# A nanobody against a helix-turn-helix protein

The target was a helix-turn-helix domain-containing protein from Methanomassiliicoccales.

Target sequence: MIPVADLRFMDYAFLVWYMEENVGLTYKEARVILRDIRGESVSDLAELFGCTTQAIHNFDRKAIRKLIESGILQSLET

Starting nanobody, numbered sequentially rather than by an antibody scheme: QVQLQESGGGLVQAGDSLRLSCAASGRTSSIEAVGWFRQAPGKEREFVAGILWNGGNTHYADFVKGRFTISRDNVKNTVYLQMNSLKPEDTAVYYCAALVRSTGPTYLGLELYWGQGTQVTVSS

The predicted pose of the binder on its target:
Amino acid sequence: MIPVADLRFMDYAFLVWYMEENVGLTYKEARVILRDIRGESVSDLAELFGCTTQAIHNFDRKAIRKLIESGILQSLET
Amino acid sequence: QVQLQESGGGLVQAGDSLRLSCAASGRTSSIEAVGWFRQAPGKEREFVAGILWNGGNTHYADFVKGRFTISRDNVKNTVYLQMNSLKPEDTAVYYCAALVRSTGPTYLGLELYWGQGTQVTVSS
Repeated sequence: MIPVADLRFMDYAFLVWYMEENVGLTYKEARVILRDIRGESVSDLAELFGCTTQAIHNFDRKAIRKLIESGILQSLET
Repeated sequence: QVQLQESGGGLVQAGDSLRLSCAASGRTSSIEAVGWFRQAPGKEREFVAGILWNGGNTHYADFVKGRFTISRDNVKNTVYLQMNSLKPEDTAVYYCAALVRSTGPTYLGLELYWGQGTQVTVSS
């Protein structure tokens, strides 16, 4: 069986739940880190959340940090 | 690196129960979560239930309404879907999927593996 790594075919709500429960992301952080799955832009999310695009970038950085701390992403700094 | 094999599907009558199994092999220590999904002909694949590999926290789609229960056998590396009070609208191919930590560069450090599916048919 060949693995298929296309997360776009997995239920978005399931992925958000996983990120919240296992990684400890907030809902906004999970939506931001998973945005490419549904084709949502930084601007789309800023409008949805009623915030600036800089706030979206901050959520992104927080999400990446938590993924590294959880061991899911490896740090790029050696 | 992770293989999934579903079993337990079949033809049953409305109101019956079935238990599906999803046996995992390979790098099972890297599994983060397992989900059950289903796809009826002409419809999009939809989430049914999910479970964290460690800790066992569960999540269910709204349509489940307590009829289905997801569980895991730690010894057998197997995830189950107990389906009770089956309805004709539950007819679909049921798939399990595993969210696995990657050893290489992938999207968000995760890989997704699918089983081949098992048919569940509920007659009225």

All structures and binding effects described here were computed, not measured.

## The binder's loops around target Tyr18

With Glu32→Ile, Gly35→Trp and Leu112→His in place, the first candidate was predicted to underperform the starting design. Binder Glu32 had hydrogen-bonded to target Tyr18 and Asn22, Gly35 had grazed target Phe14, and Leu112 had rested against target Asp6, Leu7 and Met10. The candidate could not be placed reliably, and no single mutation could be blamed.

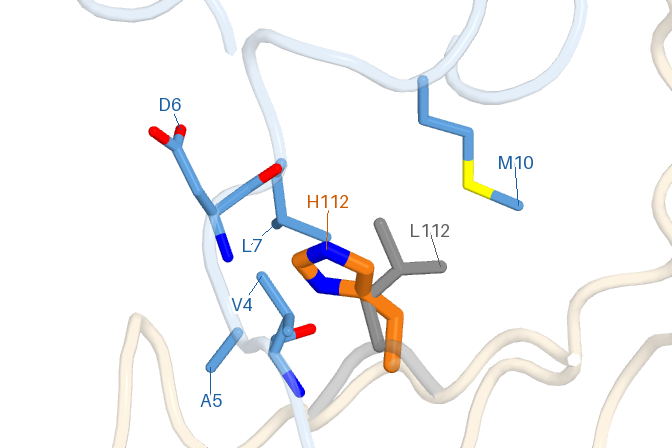
Leu112→His is overlaid on the earlier design's pose near target Asp6, Leu7 and Met10, with the old side chain gray, the new one orange and target residues blue. Throughout, dashed lines are the polar contacts of just the one model drawn; the description keeps to bonds found in a majority of the models.

Glu32→Tyr with Leu110→Val sent predicted binding sharply down, and the pose became uncertain. The pair replaced the binder's CDR1 carboxylate and shortened a CDR3 leucine that had touched target Ile72. Either change could have mattered.

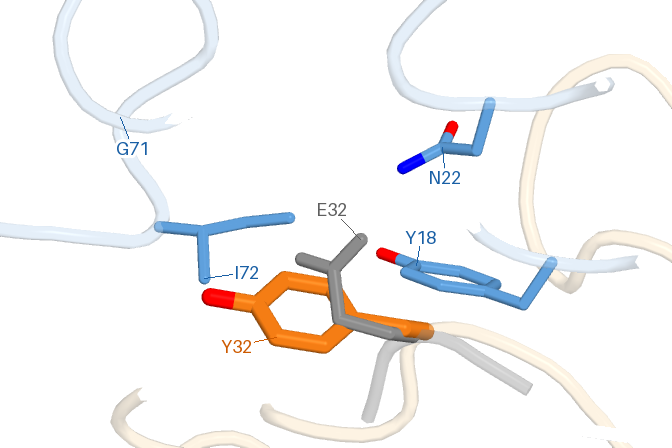
Glu32→Tyr is shown with target Tyr18, Asn22 and Ile72.

Glu32→Lys alone was a step backward in predicted binding, again without a dependable pose. Glutamate can accept hydrogen bonds from target Tyr18 and Asn22, whereas charged lysine can only donate them, which suggested that this site favored an acceptor.

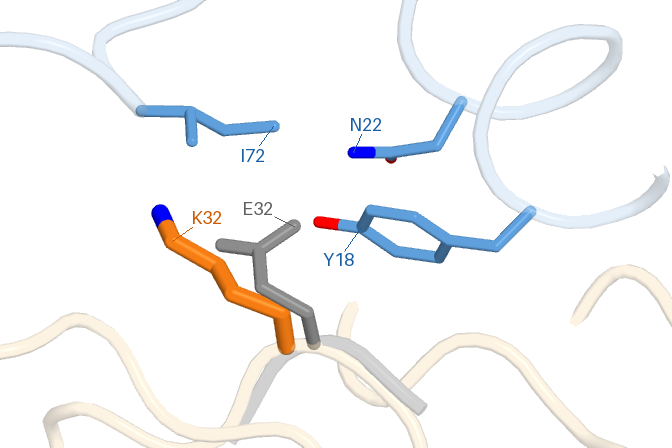
Glu32→Lys is shown with target Tyr18, Asn22 and Ile72.

The candidate carrying Gly35→Ile, Tyr107→Leu and Leu110→Trp performed far worse in prediction than the starting design. Binder Tyr107 had lain against target Leu7 and Ile37 and hydrogen-bonded to the Ile33 backbone. Leucine lacks its hydroxyl, and the other mutations added bulk near target Phe14 and Ile72, but no reliable pose emerged to separate these effects. The starting sequence remained the working design.

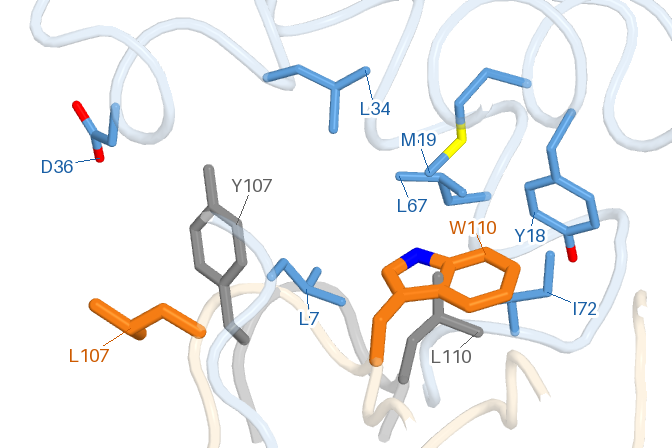
Tyr107→Leu and Leu110→Trp are overlaid on the earlier pose near target Leu7, Tyr18, Leu34 and Ile72.

## CDR2 and CDR3 on the target's helical face

Gly55→Ser with Leu99→Pro was predicted to enhance affinity, and this candidate became the working design. Binder position 99 traded target Leu15 and Tyr18 for Met10 and Phe14, while position 55 made no lasting contact either way. The hydrogen bond from binder Asn57 to target Glu21 disappeared. Proline's compact ring may have suited the nonpolar patch, although its contribution was not isolated.

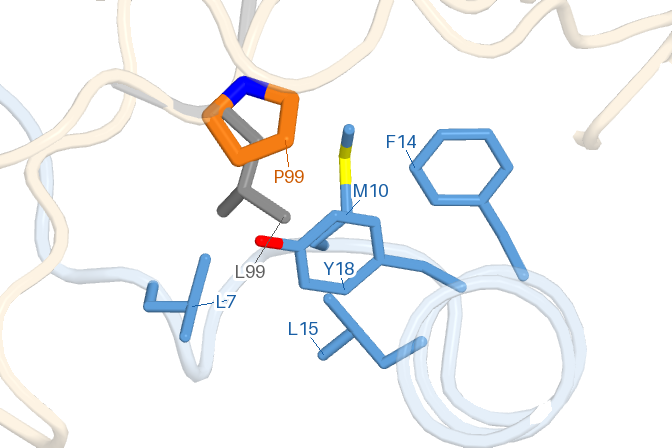
Leu99→Pro is shown with target Met10, Phe14, Leu15 and Tyr18.

With Leu110→Tyr in place, the binder was predicted to underperform the working design by a wide margin, and its placement became uncertain. Binder Leu110 had nestled against target Leu7 and Ile72, an aliphatic site that may have been unable to take a rigid ring with a polar tip.

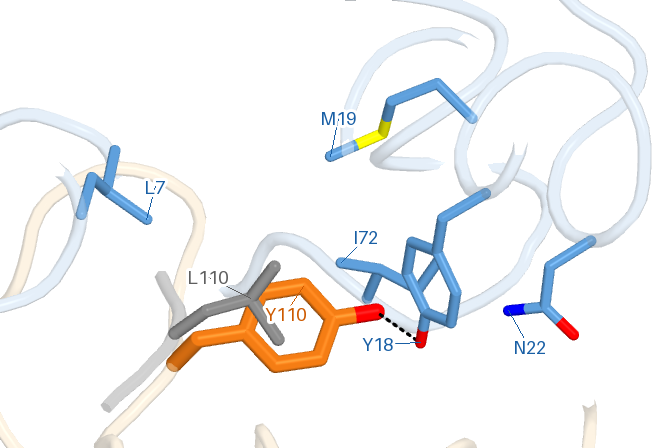
Leu110→Tyr is shown with target Leu7, Tyr18 and Ile72.

Leu52→Phe likewise sent predicted binding far down and left no trustworthy pose. Binder Leu52 had fitted against target Trp17, Glu21 and Asn22. Phenylalanine is also hydrophobic, so its size or shape was the likelier problem.

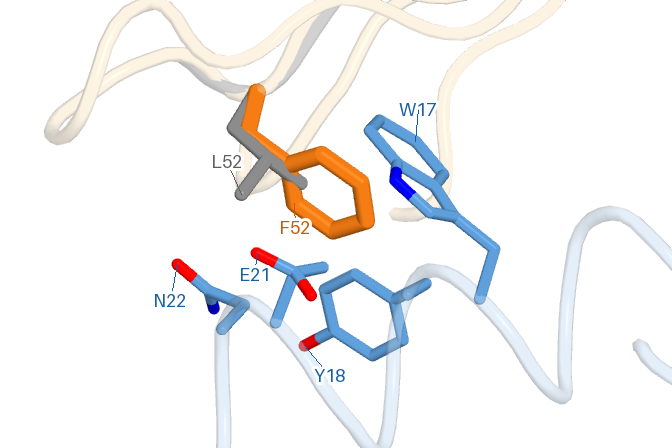
Leu52→Phe is overlaid on the earlier pose beside target Trp17, Tyr18, Glu21 and Asn22.

Ile51→Val, Pro99→Phe and Tyr113→Leu together were a large step backward in predicted binding. Binder Phe99 kept target Met10 and Phe14 and also reached Leu7, Leu15 and Tyr18. Binder position 51 still only brushed target Trp17, position 113 had no stable partner, and Leu112 lost target Phe9. The wider contacts did not explain the decline; the ring may have crowded the site, or the other mutations may have unsettled the loops.

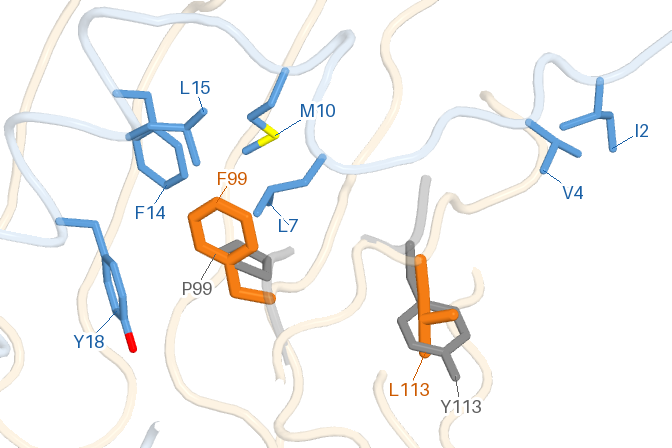
Pro99→Phe and Tyr113→Leu are shown with target Val4, Leu7, Met10, Phe14, Leu15 and Tyr18.

## CDR3 and the target's N-terminal segment

The Leu112→Ala candidate performed better in prediction than the working design and replaced it. Leucine had touched target Asp6, Leu7, Phe9 and Met10. Alanine sat against target Ala5 and Leu7 and formed a backbone-to-backbone hydrogen bond with Ala5, while target Met10 exchanged binder Phe37 for Trp114. The smaller side chain probably let the two main chains approach.

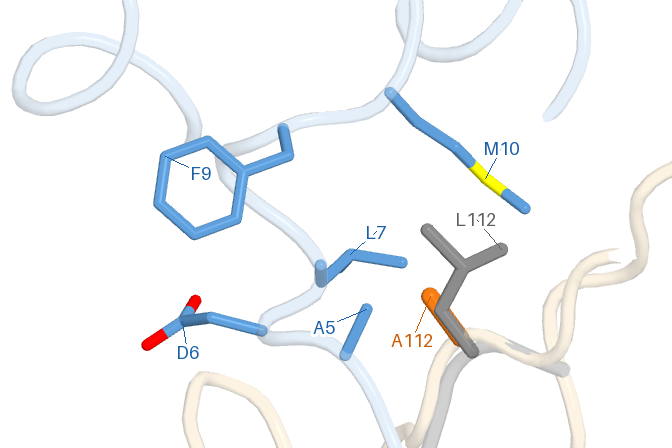
Leu112→Ala is shown with target Ala5, Asp6, Leu7, Phe9 and Met10.

Pro99→Leu, Thr103→Ser and Thr106→Ser were together predicted to enhance affinity, and all were carried forward. The restored binder Leu99 held target Met10 and Phe14 while regaining Leu15 and Tyr18; neither serine engaged the target steadily. Binder Phe37 recovered target Met10, though Tyr107 lost its hydrogen bond to target Ile33. Leucine's reach may have helped in this altered background, but the serines could also have influenced the loop.

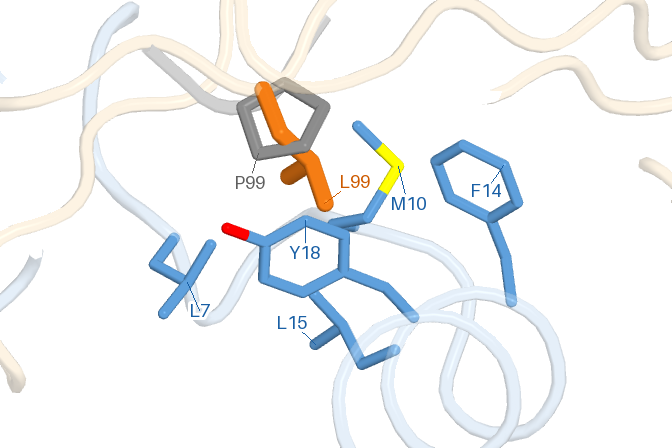
Pro99→Leu is shown with target Met10, Phe14, Leu15 and Tyr18.

With Ser29→Phe and Ala112→Phe in place, the binder was predicted to underperform the working design. Binder position 29 remained without a regular partner. Phe112 lay against target Phe9, Met10 and Phe14 but gave up Leu7 and the backbone bond to Ala5, and binder Phe37 and Leu99 both lost Met10. The ring plausibly displaced its neighbors, though it was not tested alone.

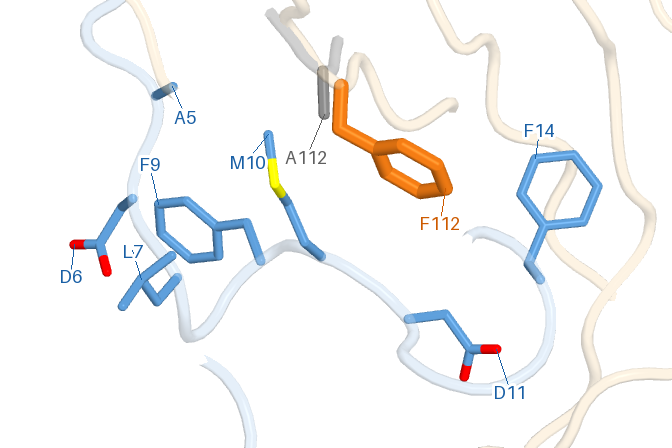
Ala112→Phe is shown with target Ala5, Leu7, Phe9, Met10 and Phe14.

## Around target Phe14 and Trp17

Leu52→Met brought predicted binding down. Methionine touched the same target residues as leucine, Trp17, Tyr18, Glu21 and Asn22, while contacts elsewhere were both gained and lost. These offered no clear explanation, although a flexible chain may have fitted less snugly than a branched one.

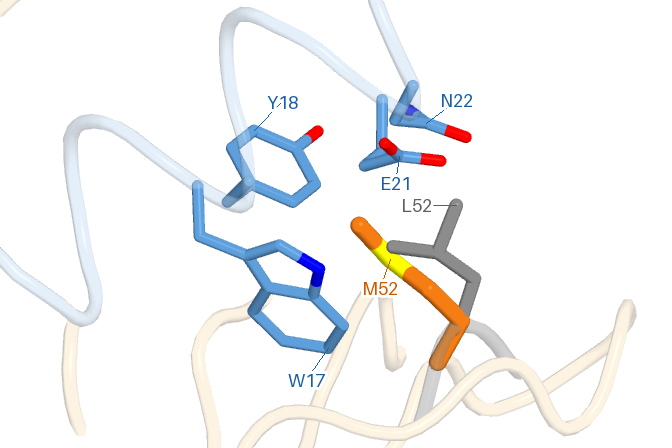
Leu52→Met is shown with target Trp17, Tyr18, Glu21 and Asn22.

Val34→Tyr with Leu99→Ile was an improvement in predicted binding and became the working design. Binder Ile99 kept target Phe14, Leu15 and Tyr18 but released Met10, and Leu52 lost target Tyr18. Tyr34, like the valine, only skimmed target Phe14. No new contact accounted for the gain, which could have come from either mutation supporting the loops.

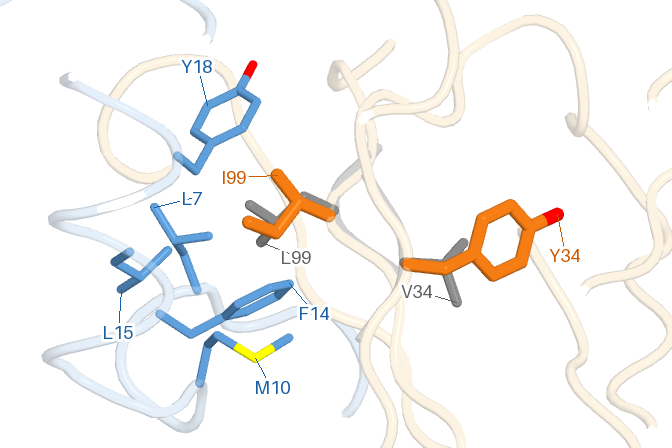
Leu99→Ile and Val34→Tyr are shown with target Met10, Phe14, Leu15 and Tyr18.

The Thr58→Trp candidate performed about on par with the working design in prediction and was not kept. Both side chains made only glancing contact with target Trp17, so the added bulk apparently found little to engage.

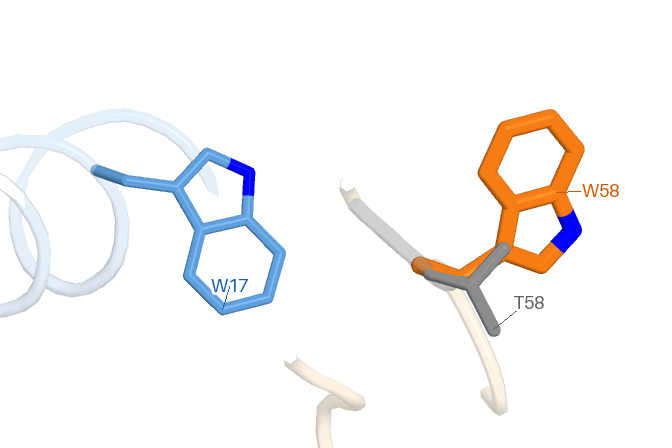
Thr58→Trp is shown with target Trp17.

Leu52→Tyr with Ile99→Glu was predicted to reduce affinity greatly, and no reliable pose was found. The pair put a ring where phenylalanine had already fared poorly, and a charge where the binder had met target Phe14, Leu15 and Tyr18. Crowding and the cost of burying a carboxylate were both plausible causes.

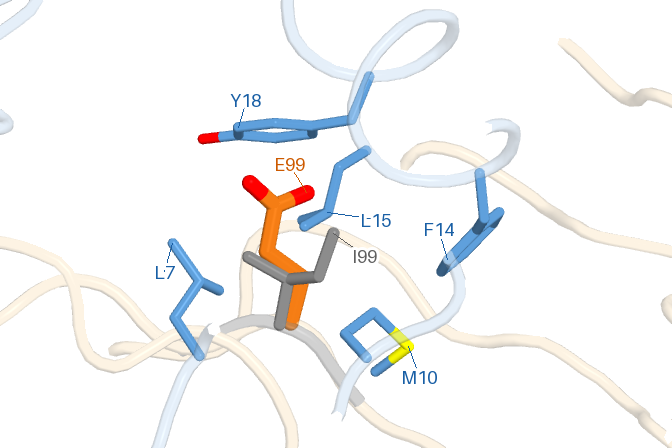
Ile99→Glu is overlaid on the earlier pose among target Met10, Phe14, Leu15 and Tyr18.

## The base of CDR3 and target Met10

With Ala112→Arg in place, the binder was predicted to fall far short of the working design. Arginine kept the backbone bond to target Ala5 and the contacts with Leu7 and Met10, and added hydrogen bonds to the Val4 and Asp6 backbones. However, binder Ala97 lost target Met10, Ile99 lost Leu15, and Tyr107 lost Asp36. The new bonds apparently could not pay for accommodating a long, charged side chain.

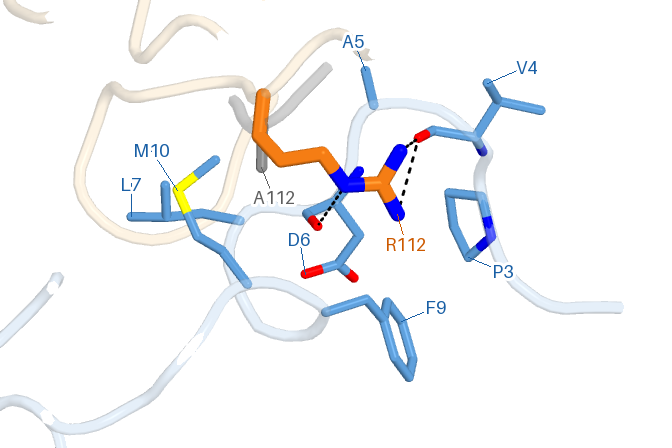
Ala112→Arg is shown with target Val4, Ala5, Asp6, Leu7 and Met10.

Gly35→Tyr with Ile99→Leu sent predicted binding steeply down. Binder Tyr35 pressed against target Met10 and Phe14, while framework Phe37 lost both, along with target Asp11. Binder Leu99 touched target Met10 and Tyr18 but not Phe14 or Leu15. Because leucine had served at 99 earlier, the tyrosine was the likelier cause, perhaps filling space that glycine had left for the target.

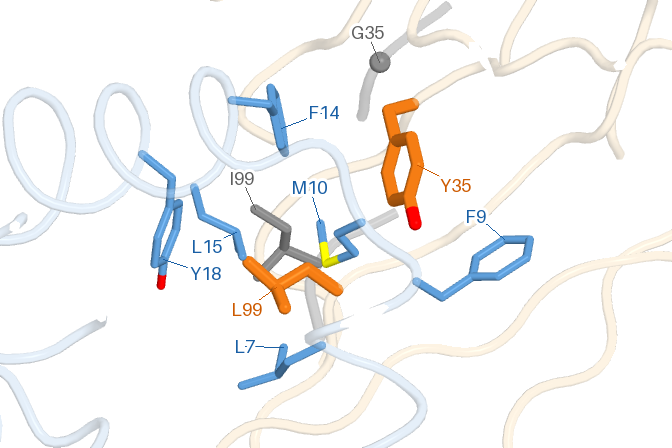
Ile99→Leu and Gly35→Tyr are shown with target Met10, Phe14, Leu15 and Tyr18.

Ala112→Met was a large step backward in predicted binding. Methionine reached target Met10, Phe14 and Leu15 but abandoned Leu7 and the backbone bond to Ala5, and binder Phe37 and Ala97 both lost Met10. Binder Trp114 gained a hydrogen bond to the target's Phe9 backbone, yet extra bulk at 112 again seemed to disturb the surrounding fit.

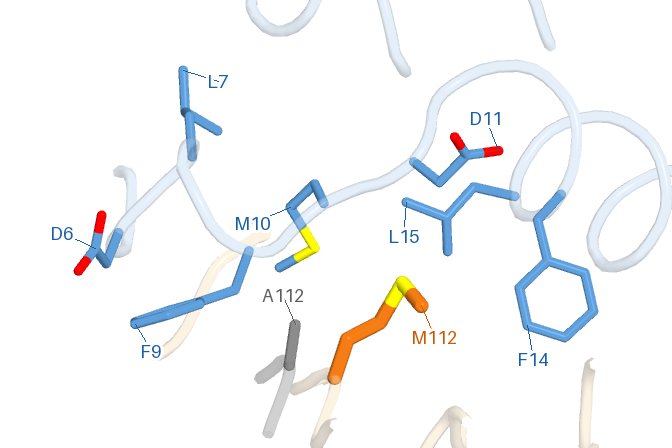
Ala112→Met is shown with target Leu7, Met10, Phe14 and Leu15.

## What the target asks of a binder

The best design overall carried Val34→Tyr, Gly55→Ser, Leu99→Ile, Thr103→Ser, Thr106→Ser and Leu112→Ala. It had a confidently modelled interface and was predicted to bind far better than the starting design. Only the alanine's benefit was isolated.

Final sequence: QVQLQESGGGLVQAGDSLRLSCAASGRTSSIEAYGWFRQAPGKEREFVAGILWNSGNTHYADFVKGRFTISRDNVKNTVYLQMNSLKPEDTAVYYCAAIVRSSGPSYLGLEAYWGQGTQVTVSS

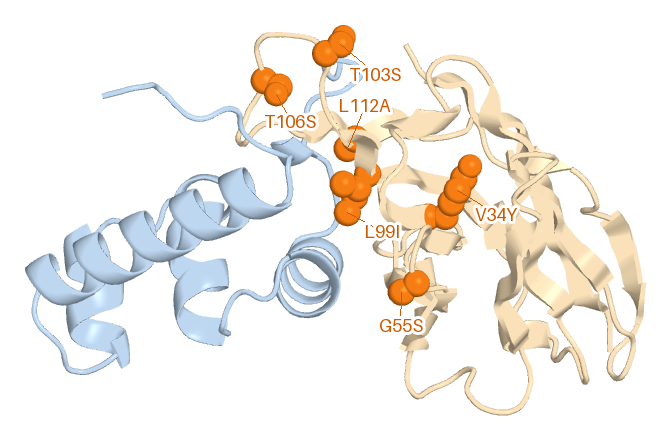
The final complex is shown with the target pale blue, the binder pale orange and the side chains that differ from the start as orange spheres.

The predictions favored a close, mostly nonpolar fit over target Leu7, Met10, Phe14, Leu15 and Tyr18. On the binder, this meant a medium-sized aliphatic residue at 99, leucine at 110 against target Leu7, Tyr18 and Ile72, and leucine at 52 beside target Trp17. Binder Phe37 and Phe47 covered target Phe14, and Tyr107 spanned target Leu7, Arg8, Asp36 and Ile37, although none of these aromatics was varied alone.

The favored polar anchors were binder Glu32, hydrogen-bonded to target Tyr18 and Asn22, and the backbone of a small residue at 112, paired with target Ala5. Glycine at 35 also appeared worth keeping, though it was only ever changed alongside other positions.

The predictions argued against lysine at 32, aromatic rings at 52 and 110, methionine at 52 and long side chains at 112. Less directly, they disfavored bulk at 35 and a carboxylate or aromatic ring at 99. Larger side chains often made new contacts while their neighbors lost old ones, and the predictions favored preserving the shared fit.